# Side-chain swaps in a minibinder against a YjbQ family protein

The target is an archaeal YjbQ family protein.

Target sequence: MGDPVDVITKHLQFHVKKDEIKNITPNVRDALTSTGLSKGIVTIFVPGSTGAVSTLEYEPGLVDHDIPRFLQDIAPEGNNYAHHQTWGDHNGHSHVRAFFLKPDITVPFISGKLSLGTWQQIVFLNLDERGRTRNLILQFMGT

Starting binder sequence: EERRVKRKFNGEEVDVVVRDGELIIITPEFIYVIEADSEDDALAFLEVPPDVELSDDEEENKRNFRRALQ

Predicted complex (target, then binder):
Amino acid sequence: MGDPVDVITKHLQFHVKKDEIKNITPNVRDALTSTGLSKGIVTIFVPGSTGAVSTLEYEPGLVDHDIPRFLQDIAPEGNNYAHHQTWGDHNGHSHVRAFFLKPDITVPFISGKLSLGTWQQIVFLNLDERGRTRNLILQFMGT
Amino acid sequence: EERRVKRKFNGEEVDVVVRDGELIIITPEFIYVIEADSEDDALAFLEVPPDVELSDDEEENKRNFRRALQ
Repeated sequence: MGDPVDVITKHLQFHVKKDEIKNITPNVRDALTSTGLSKGIVTIFVPGSTGAVSTLEYEPGLVDHDIPRFLQDIAPEGNNYAHHQTWGDHNGHSHVRAFFLKPDITVPFISGKLSLGTWQQIVFLNLDERGRTRNLILQFMGT
Repeated sequence: EERRVKRKFNGEEVDVVVRDGELIIITPEFIYVIEADSEDDALAFLEVPPDVELSDDEEENKRNFRRALQ
């Protein structure tokens, strides 16, 4: 009979500025270490409609320039989205961007280490029109 | 470089990591990442007496730290 699989929930809380792309790899690693698990998966989930999580090389050209420009090209802030007629806020771009970028990723871990590529970092993207405190769910499943 | 210390959080002893201008409070359920106003302020946390209690209120923690370091 194999080892039982544990399901362990951790919450990660931090503040982000408008349009911030935050490298959260160190914090996911902190959480993994705190579980004592050696192999399995972690699902990282954003419980909100204006945030996203993904992976990226955390390089200033990408983070500060190329990604923001791409997002502005495909879902511009300042467009008159139909969403604005529902609540009067002007964050249609935030929701469209979050829909496209998705609220979750799953990262395997082996030997107590996240199975990330050499340049691959886990990032949280604040797509909201303002800074705010975010609470991410880190769902660990493993042994 | 990071430094790890033990502190009180809501009556429990927890690990606090000081890293890259941040305080990371590691509890059984939550990981709170608190950005200090400067790297010097984050490092000054290492001098706060261990009986000063932490909470999830970032601004209250900063006020209590400043008071304790006078």

Every structure and binding outcome here is a computer prediction, not a measurement.

## E58M

What E58M does to predicted binding is strengthen it. Glu58, in the binder's second helix, has no lasting contact with the target, whereas Met58 grazes target Gln13. An uncharged, flexible side chain may settle more easily at the edge of the interface, though so light a touch is only a partial explanation. This mutant becomes the parent, the design on which further swaps are made.

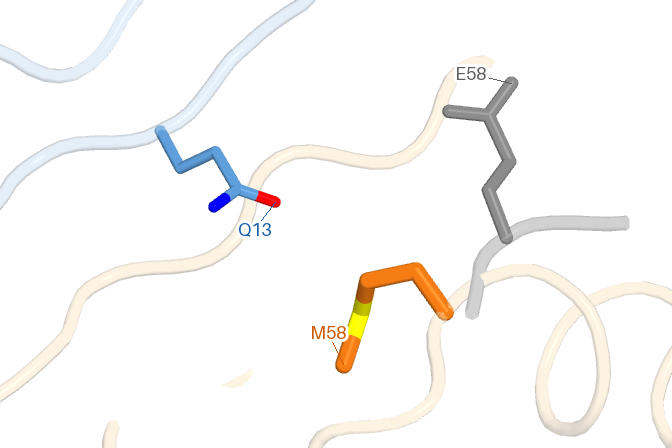
E58M near target Gln13, with the old side chain in gray, the new one in orange and target residues in blue. In every panel, a dashed line is a polar contact in that particular model; the description keeps to bonds found in a majority of the models.

## I31E

I31E appears to impair modelled binding severely. In the parent, Ile31 of the binder's fourth strand forms backbone hydrogen bonds with target His11 and Gln13, pairing strand with strand, while its side chain rests against target Leu12 and Ala31. With glutamate, the binder cannot be placed reliably. The likely cause is the cost of pushing a charge into a nonpolar site. Ile31 stays.

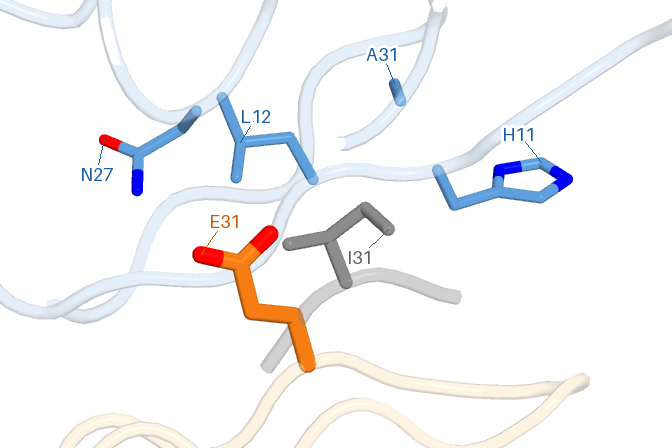
I31E overlaid on the parent's pose, with target His11, Leu12, Asn27 and Ala31.

## F30M and Y32R

The binder is changed by F30M and Y32R, and what follows is weaker predicted binding. Both positions flank Ile31 on the fourth strand. Phe30 lies against target His11, and Met30 reaches Gln13 as well. Tyr32 lies against target Gln13, which Arg32 only brushes. Losing two aromatic rings may cost flat packing surface, but this mutant alone cannot apportion the loss. The parent is kept.

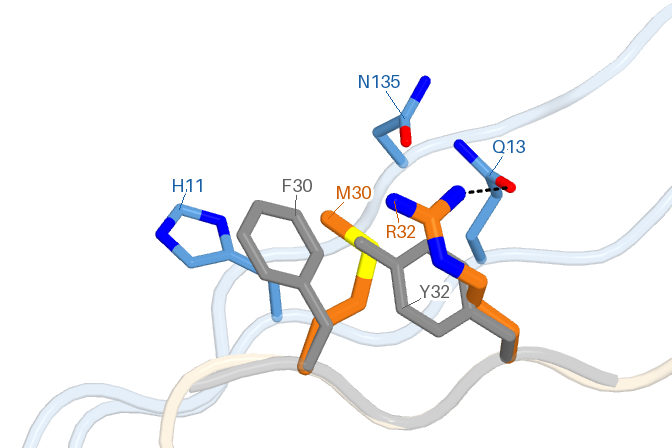
F30M and Y32R beside target His11, Gln13 and Asn135.

## Y32R

The Y32R single mutant is predicted to be a worse binder than the parent. Arg32 keeps tyrosine's contact with target Gln13 and adds a hydrogen bond to it. Elsewhere in the binder, Phe30 gains contact with Gln13, while Ile26 loses its contact with target Asp30. The new hydrogen bond evidently does not pay for the change, perhaps because a flexible arginine is costlier to hold in place than a ring. The swap is dropped.

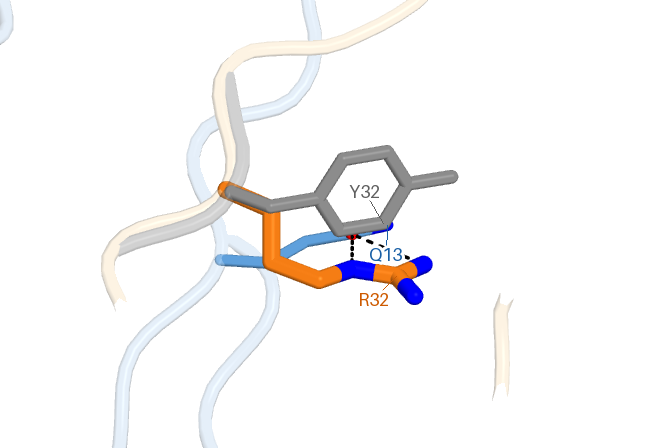
Y32R beside target Gln13.

## E22D, E29R and F30Y

With E22D, E29R and F30Y, computed affinity for the target decreases. Glu22, on the binder's third strand, forms a salt bridge with target Lys22; aspartate, one carbon shorter, makes only a glancing contact. Arg29 preserves the loop's backbone hydrogen bond to target His11, and Tyr30 lies against His11 as phenylalanine does. The broken salt bridge is the most visible suspect, although no swap is tested separately. None is retained.

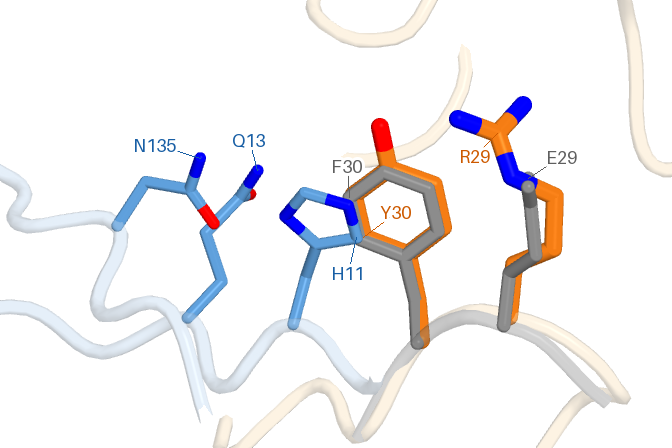
E29R and F30Y with target His11, Gln13 and Asn135.

## P28G, F30M and L46K

Together, P28G, F30M and L46K leave predicted binding about as it is. Gly28 keeps the loop's hydrogen bond to target Lys10, which uses the binder's backbone and so need not depend on proline. Met30 still meets target His11, and position 46, in the first helix, stays clear of the target. Binder Glu35 gains a salt bridge with target Lys22 but also approaches the like-charged target Glu20, effects that may cancel. The parent stands.

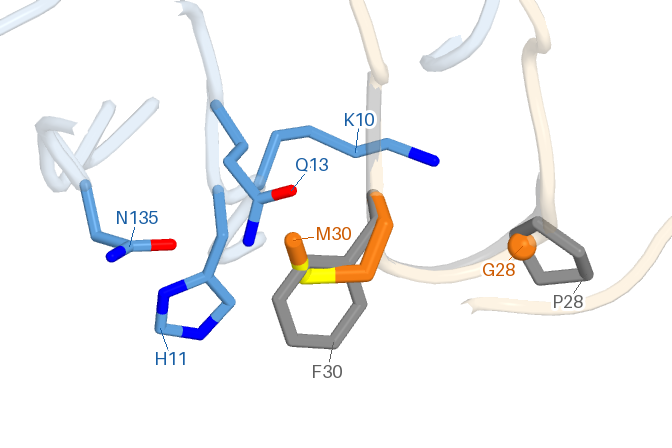
F30M and P28G with target Lys10, His11, Gln13 and Asn135.

## F30V and M58E

The pair F30V and M58E appears to have little effect on modelled binding. Val30 maintains the contact with target His11, and binder Ile31 gains one with target Asp30. Restoring Glu58 removes the light touch on target Gln13. Since this undoes a favorable swap at no clear cost, valine, a good strand former, may be compensating. The parent keeps Phe30 and Met58.

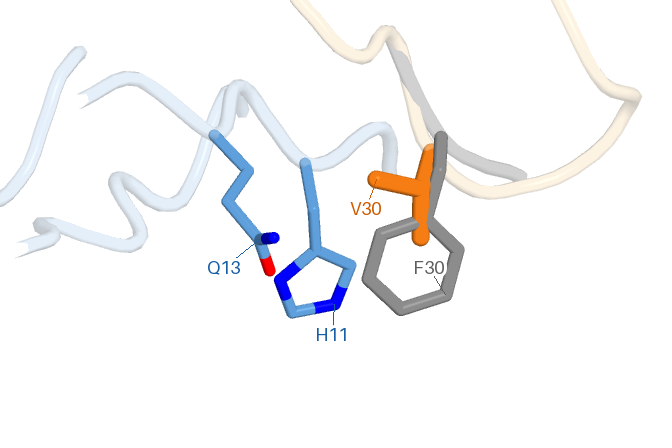
F30V beside target His11 and Gln13.

## P28H and F30L

The binder receives P28H and F30L, and the predicted result is impaired binding. His28 retains the backbone hydrogen bond to target Lys10, and Leu30 reaches target Leu12 in addition to His11. These contacts do not explain the decline. Histidine may suit the loop's shape less well than proline, but either swap could be responsible, and both are discarded.

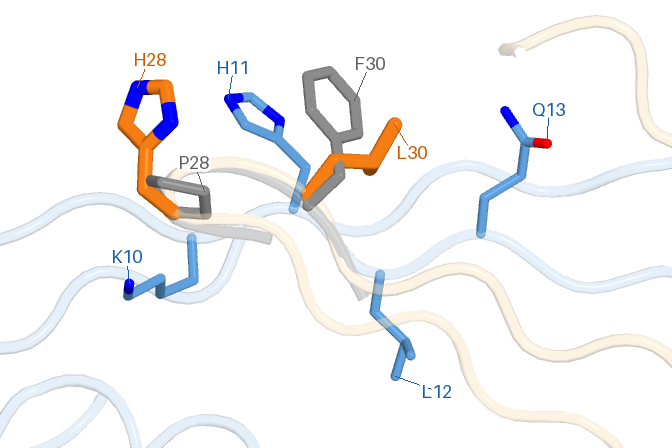
F30L and P28H with target Lys10, His11, Leu12 and Gln13.

## F30M, Y32R and D41E

The mutant carrying F30M, Y32R and D41E is predicted to be a better binder than the parent. As before, Met30 spans target His11 and Gln13, while Arg32 skims Gln13. Position 41, in the first helix, has no persistent target contact as either aspartate or glutamate. The gains lie elsewhere: binder Val33 meets target Phe14, Asp56 hydrogen-bonds to target Gln13, and Met58 settles against Gln13.

F30M and Y32R are unfavorable as a pair, so D41E makes the difference in this background. Glutamate favors helices more than aspartate does and may act indirectly through the binder's fold. All three swaps enter the new parent.

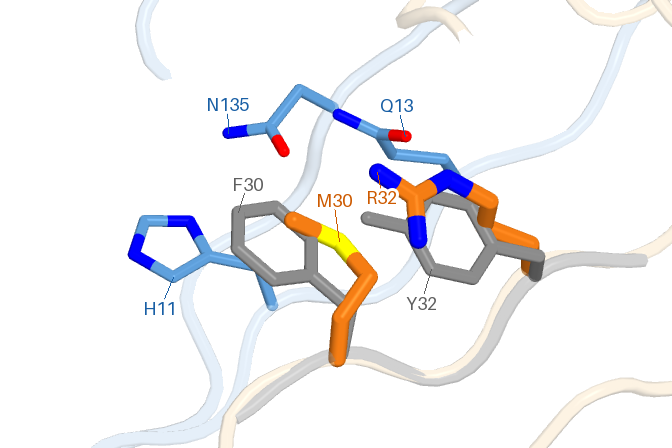
F30M and Y32R with target His11, Gln13 and Asn135.

## R32L, V33I and D57F

With R32L, V33I and D57F, affinity is expected to fall sharply. Locally, the fourth strand looks well served. Leu32 presses more closely on target Gln13 than arginine does, and Ile33 adds target Asn27 to valine's contacts with Gln13 and Phe14. However, Phe57 loses the loop's faint contact with target Thr133, binder Asp56 loses its hydrogen bond to Gln13, and Met58 leaves both Gln13 and Phe14. The swaps seem to dislodge this second patch of the interface, and none is kept.

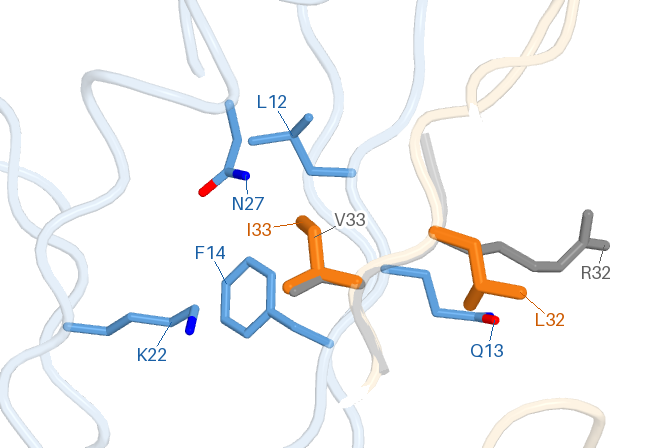
V33I and R32L with target Leu12, Gln13, Phe14, Lys22 and Asn27.

## R4E, I26G and D57E

What R4E, I26G and D57E do to predicted binding is weaken it greatly, leaving no dependable model of the complex. In the parent, Arg4 on the first strand lightly contacts target Asp30, Ile26 on the third strand rests against it, and Asp57 grazes target Thr133. Glu4 would bring a negative charge toward Asp30, while Gly26 would remove a packing side chain and could loosen the sheet. Either might outweigh the conservative D57E, but the effects are not separated. The parent is unchanged.

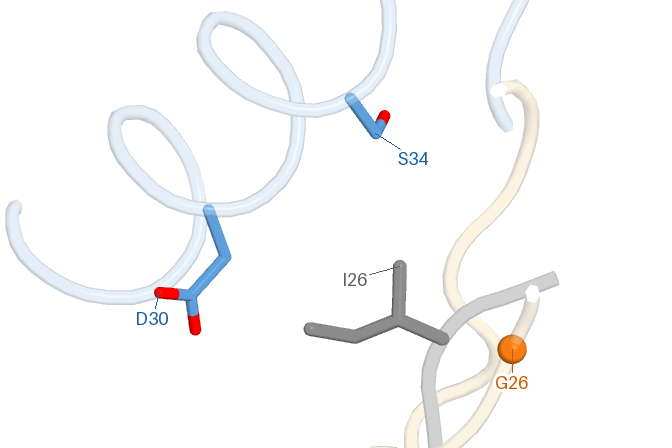
I26G overlaid on the parent's pose, with target Asp30 and Ser34.

## R19N

R19N appears to impair modelled binding. Arg19, on the binder's second strand, forms a salt bridge with Asp30 on the target's helix. Short, neutral asparagine makes no stable contact. Binder Arg4 takes up a salt bridge with Asp30, yet the mutant still falls behind, suggesting that a long, positive side chain at position 19 is not easily replaced. Arg19 stays.

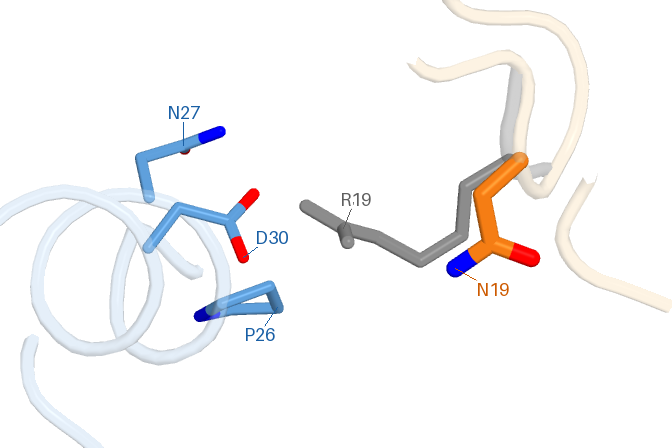
R19N near target Pro26, Asn27 and Asp30.

## E29P, I31K and M58L

The binder is changed by E29P, I31K and M58L. Predicted binding suffers badly, and the binder's placement becomes uncertain. Proline lacks an amide hydrogen and restricts the backbone, which could disturb the bond between Glu29 and target His11. Lys31 brings a charge to target Leu12 and Ala31, echoing I31E. Branched leucine may not fit like Met58, which now contacts target Gln13, Phe14 and Thr133 and makes a backbone hydrogen bond to Thr133. Any of the three could contribute, and all are rejected.

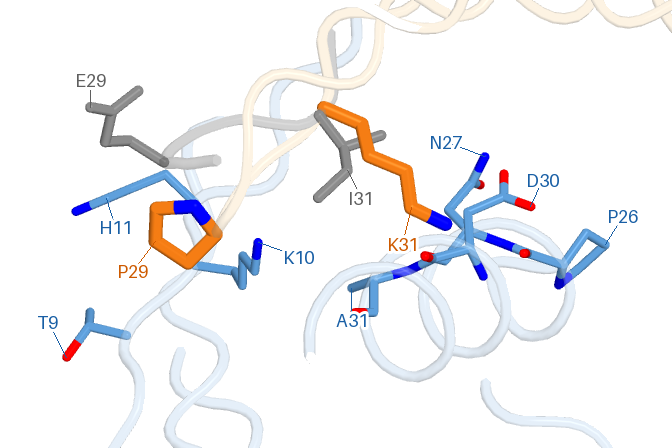
I31K and E29P overlaid on the parent's pose, with target residues including Lys10, His11, Asp30 and Ala31.

## I24V and P49F

The mutant with I24V and P49F is predicted to bind better than the parent. Val24, on the third strand, brushes target Asn27 and Asp30 just as isoleucine does, and loop position 49 remains out of contact. Other binder residues gain: Arg4 forms a salt bridge with target Asp30, Arg19 leans on target Pro26, and Glu35 pairs with target Lys17. A small adjustment of the fold may bring them into reach, though neither swap can be credited alone. Both pass into the new parent.

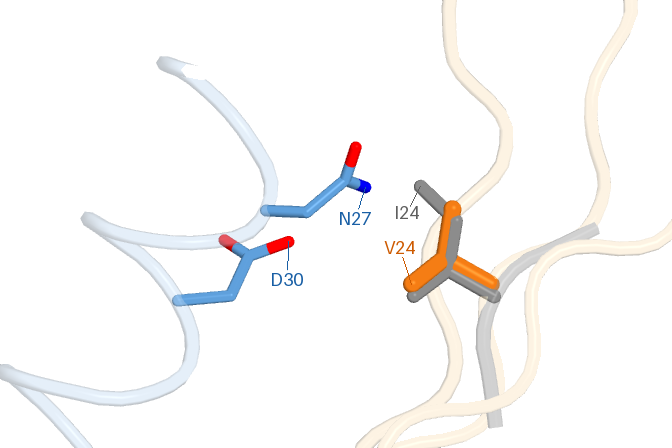
I24V beside target Asn27 and Asp30.

## V33A, D56Y and E59N

With V33A, D56Y and E59N, computed affinity drops steeply, and no reliable binding arrangement emerges. In the parent, Val33 pairs its backbone with target Gln13 and contacts Phe14; alanine offers less surface and favors strands less. Bulky tyrosine may be unable to reproduce the hydrogen bond from loop residue Asp56 to Gln13. Asparagine is shorter than Glu59, which lies against target His15 from the second helix. The loss may be cumulative, and the parent is retained.

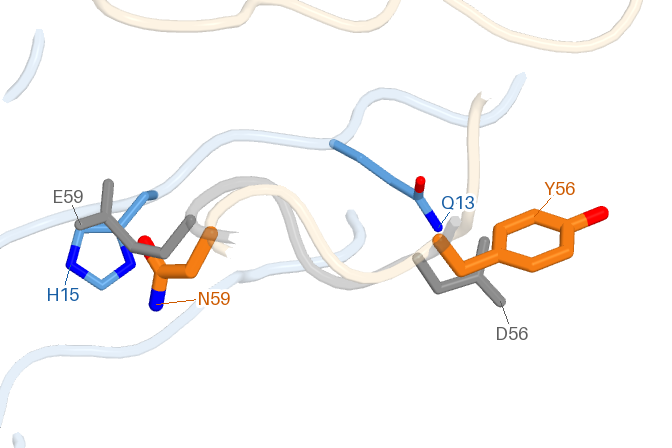
D56Y and E59N overlaid on the parent's pose, with target Gln13 and His15.

## I26L, M58S and E59R

I26L, M58S and E59R together weaken predicted binding drastically, again without a trustworthy placement. Leucine reshapes the side chain that Ile26 sets against target Asp30. Serine is probably too small to cover target Gln13, Phe14 and Thr133 as Met58 does, and Arg59 reverses the charge beside target His15. Lost methionine packing is a plausible cause, but it is not isolated. The swaps are not adopted.

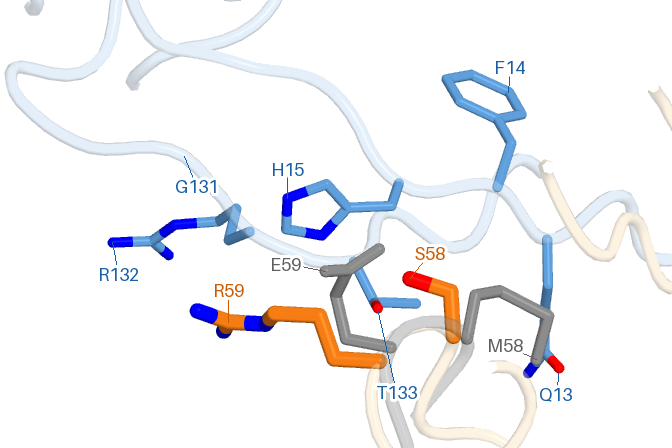
M58S and E59R overlaid on the parent's pose, with target residues including Gln13, Phe14, His15 and Thr133.

## What the target wants from a binder

The best design carries I24V, F30M, Y32R, D41E, P49F and E58M. It is predicted to bind far better than the starting design, with a confidently modelled interface.

Final binder sequence: EERRVKRKFNGEEVDVVVRDGELVIITPEMIRVIEADSEDEALAFLEVFPDVELSDDMEENKRNFRRALQ

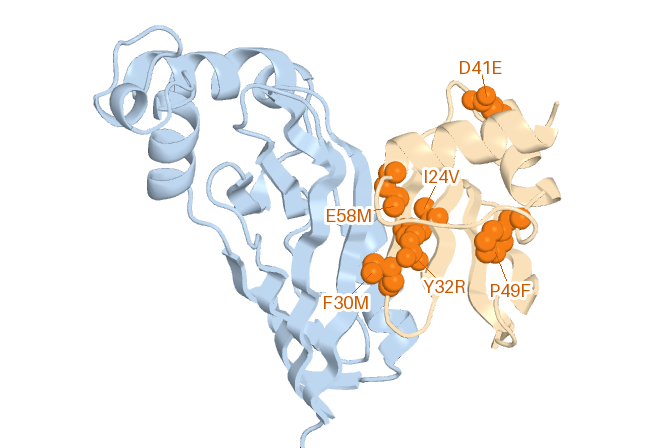
The final complex, with the target in pale blue, the binder in pale orange and side chains that differ from the start as orange spheres.

The predictions favor a binder that pairs its backbone with target His11 and Gln13 through positions 29, 31 and 33. Nonpolar side chains back this pairing, with Ile31 against target Leu12 and Ala31, and Val33 against target Phe14. Position 30 appears more tolerant, whereas arginine at position 32 succeeds only in combination with other swaps.

Around this strand, the models favor complementary charges: binder Arg19 and Arg4 for target Asp30, Glu22 for target Lys22, and Glu35 for target Lys17. Binder Ile26 adds packing against Asp30. A second patch uses a long, nonpolar Met58 against target Gln13, Phe14 and Thr133, flanked by the hydrogen-bonding Asp56 and by Glu59 beside target His15.

The clearest things to avoid are a charge at binder position 31 and the loss of Arg19, both disfavored in single mutants. Combined swaps also counsel against shortening Glu22, stripping the side chain from position 26, or disturbing the patch from 56 to 59.